A phenylalanine in the amino-terminal loop of the target, a DUF1573 domain-containing protein from Alistipes, offers a binder a large hydrophobic ring between charged neighbors. All structures and binding outcomes here are computational: they are predicted, not measured.

Target sequence: MKMDFKRIVILSAVVAAVAACGRSSKAPDTTGAEASFAPSMTIALSDSLLHAGQTTDTIDMGRIRAGEIVRRDLLIRNAGSKPFVILSVRTSCGCTTVDFAKEPVMPGKEVPFSFEFDSKGFNGYQLKHITISTSAAAQPFTLVAAGEVIPAQ

Starting minibinder, 88 residues: DIEIEVLEEEEKEDYYFYRLNAYRIRGGRRIRRIELKIWYFPDEDDPNNYLFFVLYKIDGEWYFVEFSASEEEGERYILRLIRRKLRQ

Computed backbone of the complex, before any changes:
Amino acid sequence: MKMDFKRIVILSAVVAAVAACGRSSKAPDTTGAEASFAPSMTIALSDSLLHAGQTTDTIDMGRIRAGEIVRRDLLIRNAGSKPFVILSVRTSCGCTTVDFAKEPVMPGKEVPFSFEFDSKGFNGYQLKHITISTSAAAQPFTLVAAGEVIPAQ
Amino acid sequence: DIEIEVLEEEEKEDYYFYRLNAYRIRGGRRIRRIELKIWYFPDEDDPNNYLFFVLYKIDGEWYFVEFSASEEEGERYILRLIRRKLRQ
């Protein structure tokens, strides 16, 4: 079954295999392009947690030699009853970058979520806030990543 | 006048997906654009309907709307949304 926009003039159509009878979609695949994804923890988001806007889980970045880039891979699991989509992610500083799934997360499903922290120019204890907006609630929720930057050798 | 450019169209195992540009046309020219990402999949609570997830981008900001409808009703809703937002 295919949606057909009756009043739409389609000038550059990708017409490939959208027939309702065929699921001609390639199996969607995880990235695997650059760095291998190796999740170290799962953040389970219940209906109440999505509504409340903050998890108690802290992502451990460990001890980081100054100048190194820390990568942490997570799974976000929909432990609620309704699908949601991650709308946007904000970080507390430009030293942190995030990669997150763009498709809807169905109940019981998990999606990848990754961040990197560039420790260049930092020292001592670090707390980084990662603020995630979803379709499930007007209020975003926050993850905290914590670690300690120690002097380079 | 409105013109729709389909950038991406996919049938996945769990959902149908469209990525579109919608343009307002004046004098044969595209004068305003919004980008849309549309997912829809069977509504588990209403087997006669689909649940639609629509993200649309205006002036660099993304907005979200969700609703349950038949494919025809969903298409009409999305077209009305596009017209309304292109005129703002």

That phenylalanine is the target's F5, which, along with M3, meets the binder's helix and nearby strands. Other binder side chains, mostly aromatic, cover a second target patch formed by P83 to L87 and K102 to M106. Each variant is made from, and compared with, the best design so far, called the incumbent.

## Variant 1: K37Y

The binder's K37, on strand 3, has no lasting contact with the target. With tyrosine in its place, the design ranks better and becomes the incumbent. Y37 lies against the target's K102, and a shift in pose brings the binder's Y15 onto target P104. A ring probably suits the hydrocarbon stem of K102 better than another positive charge does.

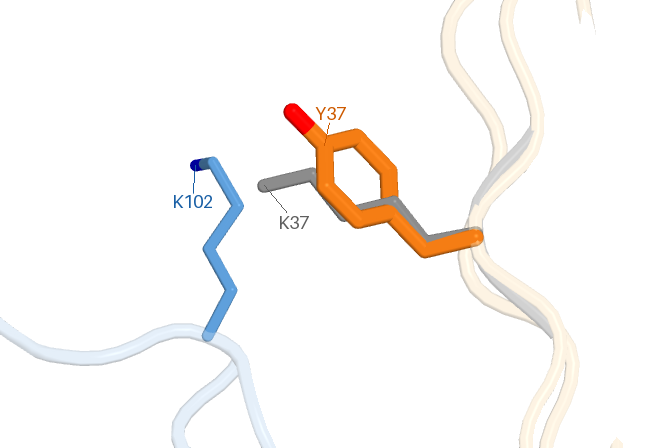
K37Y beside the target's K102, with the old side chain in gray, the new one in orange and the target in blue. These views use one predicted model apiece and draw its polar contacts as dashes; only those that persist from model to model count as bonds in the text.

## Variant 2: E11I and E75V

Two binder glutamates become hydrophobic: E11 on strand 1, which grazes the target's K2, and E75 on the helix, which rests against target M3 and F5. The calculation strongly disfavors the pair. No reliable pose emerges. Valine is a poor helix former and may unsettle that part of the interface, but either change could be responsible.

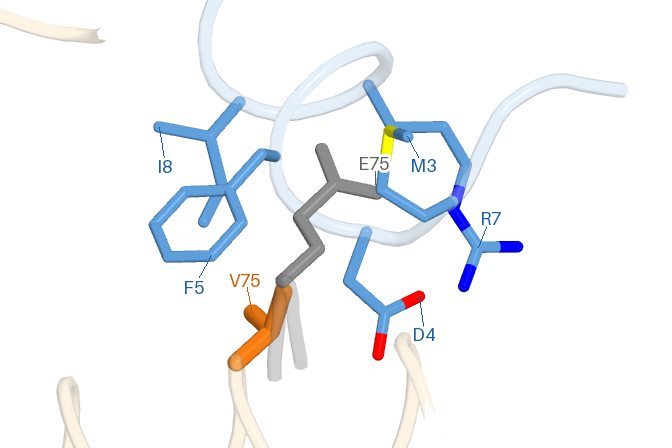
E75V with the target's M3, D4, F5, R7 and I8.

## Variant 3: W39A

On strand 3, the binder's W39 spans the target's K102, E103 and P104. Cut back to alanine, it leaves a design expected to be a much weaker binder. The complex cannot be placed with confidence, suggesting that this incumbent relies on the broad indole ring to seat itself.

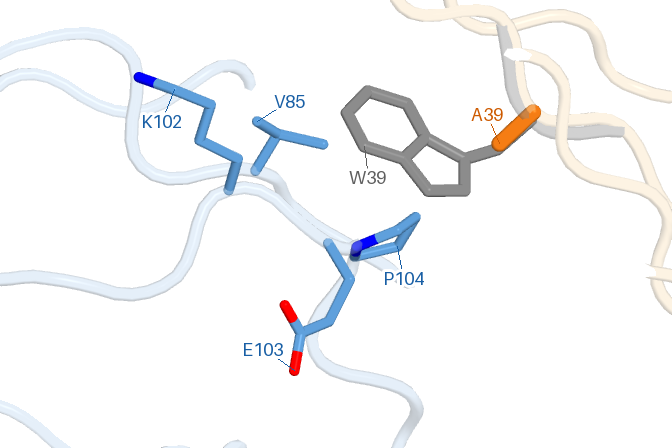
W39A laid onto the earlier pose, near the target's V85, K102, E103 and P104.

## Variant 4: W39L

Leucine now replaces the same tryptophan over the target's K102, E103 and P104. This variant ranks far worse and has no dependable pose. In the present surroundings, a medium-sized aliphatic side chain apparently cannot stand in for the flat ring.

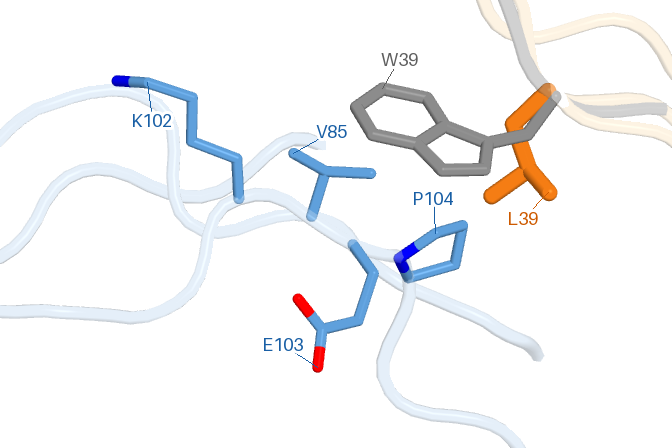
W39L laid onto the earlier pose, near the target's V85, K102, E103 and P104.

## Variant 5: F41A

The binder's F41, further along strand 3, touches the target's P83 and M106. Alanine here is heavily disfavored by the calculation, and the binder's placement becomes uncertain. The ring probably bridges these two target loops, which a methyl group is too short to do.

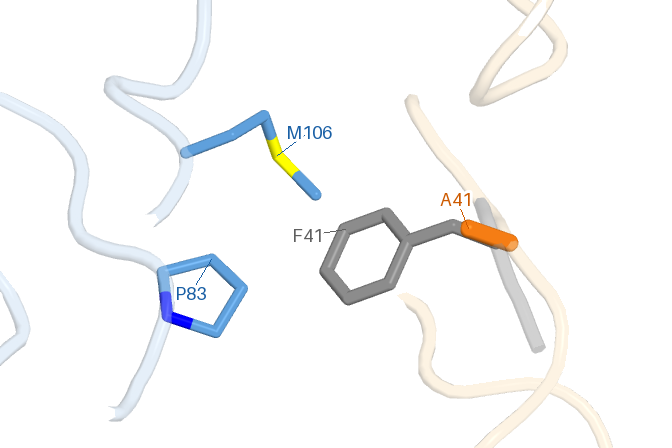
F41A laid onto the earlier pose, with the target's P83 and M106.

## Variant 6: E9T and Y16W

Both changes concern the target's K2, which forms a salt bridge with the binder's E9 on strand 1 and leans on its Y16 on strand 2. The result ranks worse. Neither new residue keeps a steady hold on the target. The shifted binder picks up the target's I8, V9 and A16, but these contacts seem not to repay the loss at K2.

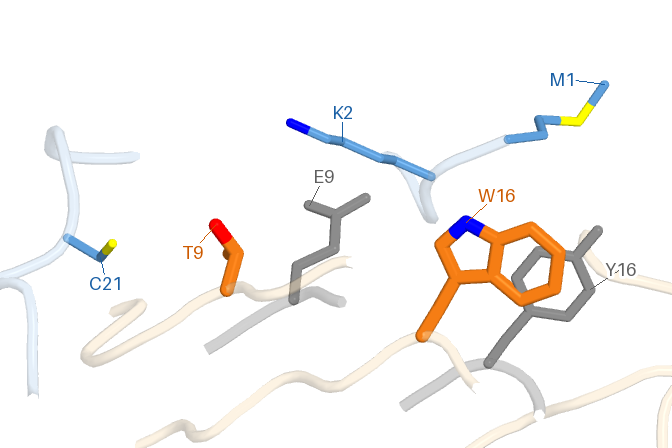
E9T and Y16W with the target's M1, K2 and C21.

## Variant 7: Y18F and W39S

The binder's Y18, on strand 2, touches the target's M3 and F5 and hydrogen-bonds to the M3 backbone. It loses its hydroxyl, while W39, over target K102 to P104, becomes serine. A far weaker binder is expected, and no convincing pose is found. The earlier changes at position 39 make serine the likelier cause, though it is not tested alone.

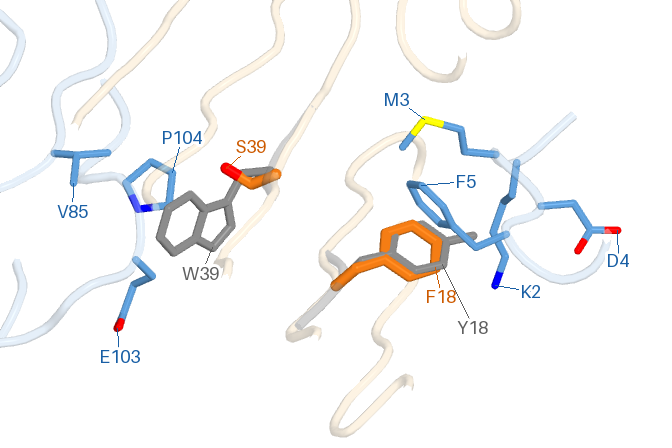
Y18F and W39S laid onto the earlier pose, with target residues including M3, F5, E103 and P104.

## Variant 8: Y18F, L55Q and L79R

Y18F, beside the target's M3 and F5, now accompanies changes to two binder leucines. L55 on strand 4 only brushes the target's L87, and L79 on the helix touches target I8. The calculation favors this variant, and all three changes pass into the new incumbent.

F18 keeps its nonpolar contacts but loses the hydrogen bond. Q55 bonds to the backbone of target K102, while R79 bonds to the backbone of target D4, F5 and R7 and lies against F5 and V9. In the shifted pose, the binder's D14 also forms a salt bridge with target K109. Polar side chains reaching exposed backbone plausibly explain the gain, but this comparison cannot divide the credit.

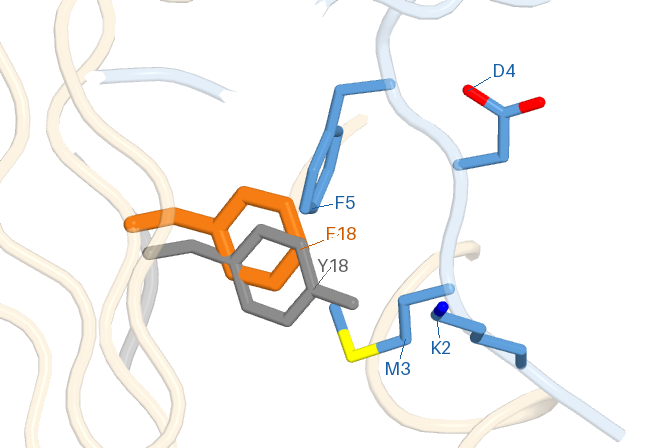
Y18F with the target's K2, M3, D4 and F5.

## Variant 9: F52A

The binder's F52, on strand 4, sits against the target's M3. With alanine there, the design ranks far below the incumbent. It lacks a trustworthy pose, perhaps because the methionine loses its aromatic seat, or because the ring also supports the binder's own fold.

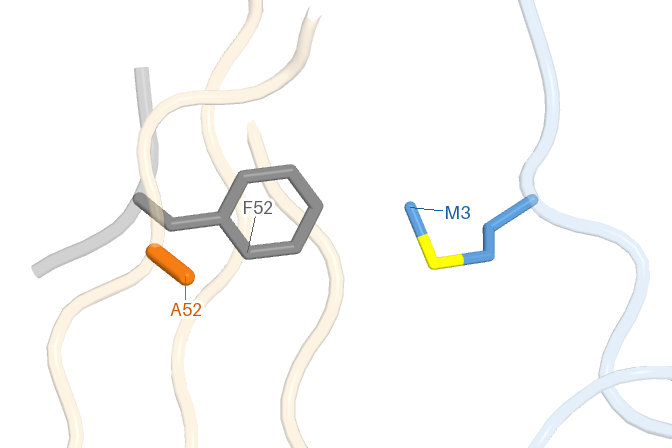
F52A beside the target's M3.

## Variant 10: E8A and F53E

On strand 1, the binder's E8 hardly reaches the target's S25, whereas F53 on strand 4 covers target P83, F84, V85 and P104. Changing them to alanine and glutamate, respectively, is expected to give a much weaker binder. No well-defined complex results. Forcing a charge onto a nonpolar patch is the more plausible cause, although the two changes are not separated.

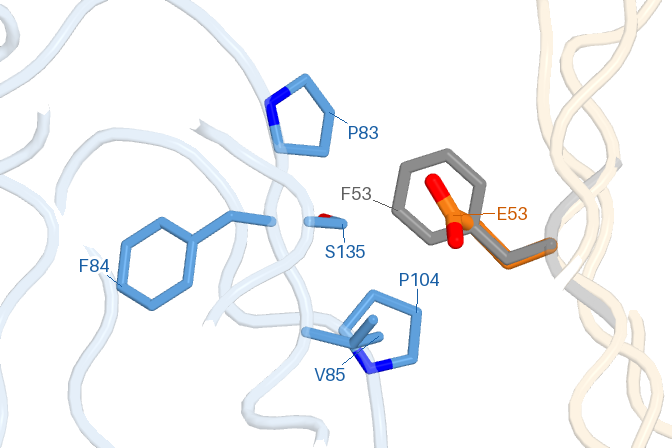
F53E laid onto the earlier pose, with the target's P83, F84, V85, P104 and S135.

## Variant 11: F18Y

The binder's F18, against the target's M3 and F5, regains its hydroxyl. The variant ranks about level with the incumbent, which stays. The hydrogen bond to the target's M3 backbone returns, while the pose moves and the binder's E72 leaves target M1. The ring seems to matter more than the hydroxyl, whose bond may only repay the cost of shedding water.

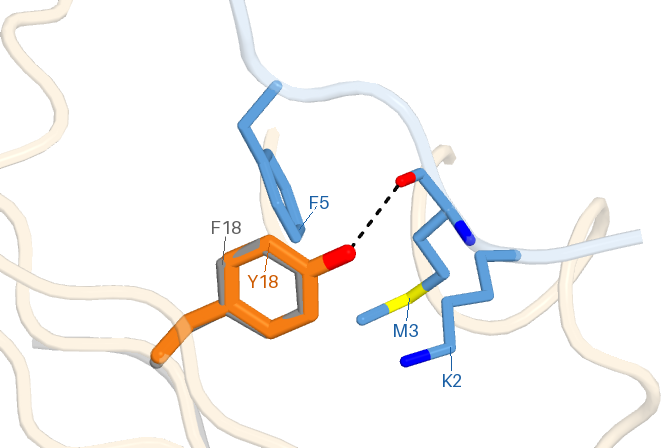
F18Y with the target's K2, M3 and F5.

## Variant 12: F18Y and W39A

The same change beside the target's M3 and F5 is paired with removal of the binder's indole from target K102, E103 and P104. This design is expected to be a stronger binder, and both changes are carried forward.

Y18 again bonds to the target's M3 backbone, and A39 touches only target P104. The binder resettles, bringing its Y15 onto target M106 and giving up the salt bridge to target K109. Since F18Y alone is neutral, the gain points to W39A, the very change that fares so badly in variant 3. Perhaps Q55 and R79 now anchor the binder well enough for a small residue to permit a better fit. A substitution's effect depends on the sequence around it.

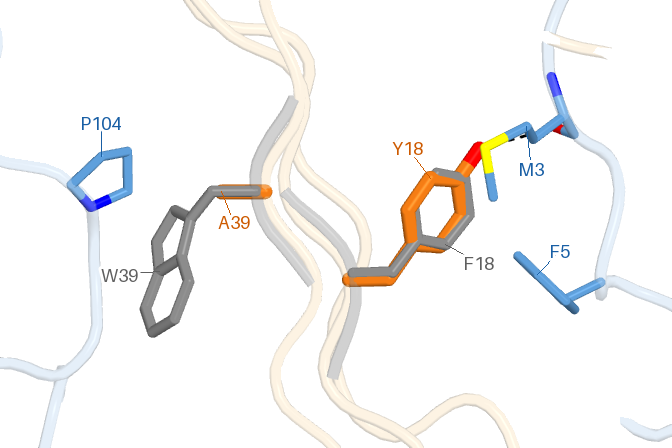
F18Y and W39A, with the old binder laid onto the new pose, near the target's M3, F5 and P104.

## Variant 13: F17Y, R30S and Q55F

The binder's F17, on strand 2, lies over the target's K102, E103 and P104, while R30 on strand 3 has no stable target contact. The binder's Q55 touches target V85 and L87 and hydrogen-bonds to K102. Changing all three is strongly disfavored by the calculation.

In the altered pose, Y17 meets the target's M106, S30 makes no steady contact, and F55 lies on target P83 to V85 and P104. Positions 17 and 55 both let go of target K102, a likely cost that cannot be assigned to one change.

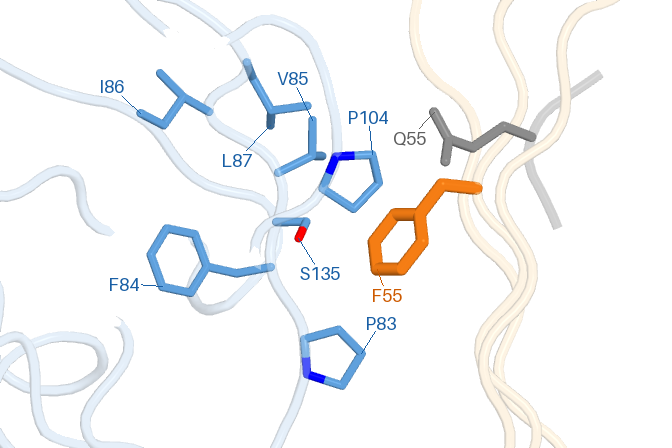
Q55F with the target's P83 to L87, P104 and S135.

## Variant 14: Q55L

The binder's Q55, with its contacts to target V85, L87 and K102, now returns to leucine on its own. The variant ranks worse. L55 still touches the target's L87 and K102 but cannot form the hydrogen bonds, and the binder's F17 slips off target P104. This suggests that the amide contributes something a hydrophobic group of similar size cannot.

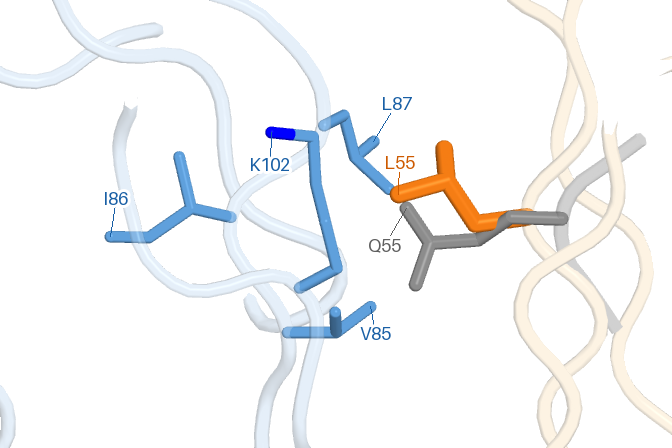
Q55L with the target's V85, I86, L87 and K102.

## Variant 15: V6M, F41I and W62S

Three binder strands change: at V6, which skims the target's F5 and K6; at F41, on target P83 and M106; and at W62, against target K102. The expected result is a weaker binder. I41 keeps the old partners and adds target P104, but M6 and S62 have no persistent contacts. Losing the ring beside target K102 may be the cost, though the other changes could share it.

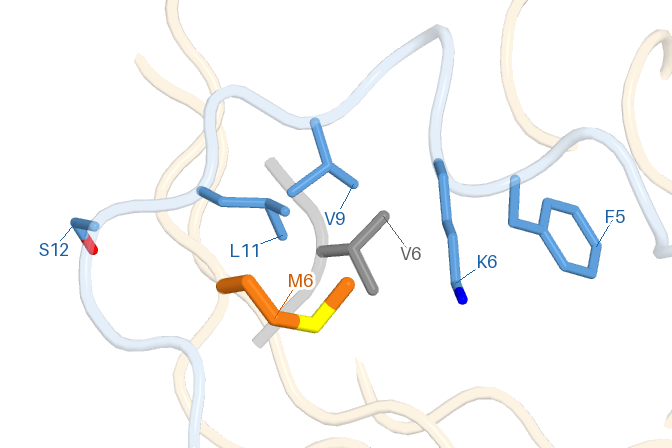
V6M with the target's F5, K6, V9, L11 and S12.

## Variant 16: E35Y, A39F and I78L

On binder strand 3, E35 has no regular target partner and A39 touches target P104. On the helix, I78 lightly meets target M3 and F5. The calculation disfavors the combined changes, so the incumbent stands.

Y35 finds no steady partner, L78 rests on target F5, and F39 covers target K102 to P104 as tryptophan once did. The added contacts do not explain the decline, although it fits a preference for a small residue at position 39 in this background.

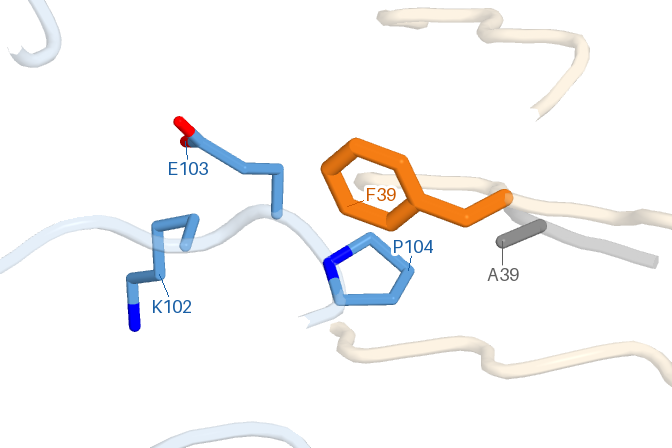
A39F with the target's K102, E103 and P104.

## What the predictions favor

The best design is variant 12, which ranks far above the start and differs from it by K37Y, W39A, L55Q and L79R.

Final sequence: DIEIEVLEEEEKEDYYFYRLNAYRIRGGRRIRRIELYIAYFPDEDDPNNYLFFVQYKIDGEWYFVEFSASEEEGERYIRRLIRRKLRQ

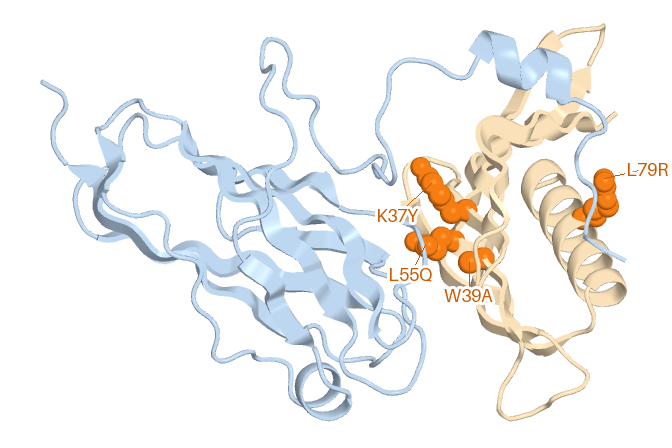
The final complex, with the target in pale blue, the binder in pale orange and side chains that differ from the start as orange spheres.

Around the target's M3 and F5, the predictions favor rings at binder positions 18 and 52, with either tyrosine or phenylalanine at 18. The binder's long E75 and R79 side chains also lie against target F5, though neither is tested alone. Over the target's P83 to V85 and M106, the favored designs keep large nonpolar residues at binder positions 41 and 53. At target K102, they combine a hydrogen-bonding glutamine at binder position 55 with tyrosine at 37 and rings at 17 and 62.

The calculations argue against shrinking binder positions 41 or 52 to alanine and, less directly, against placing a charge at 53 or stripping away the partners of target K2. Binder position 39 depends on context: tryptophan is favored while 55 and 79 are leucines, and alanine once Q55 and R79 are in place.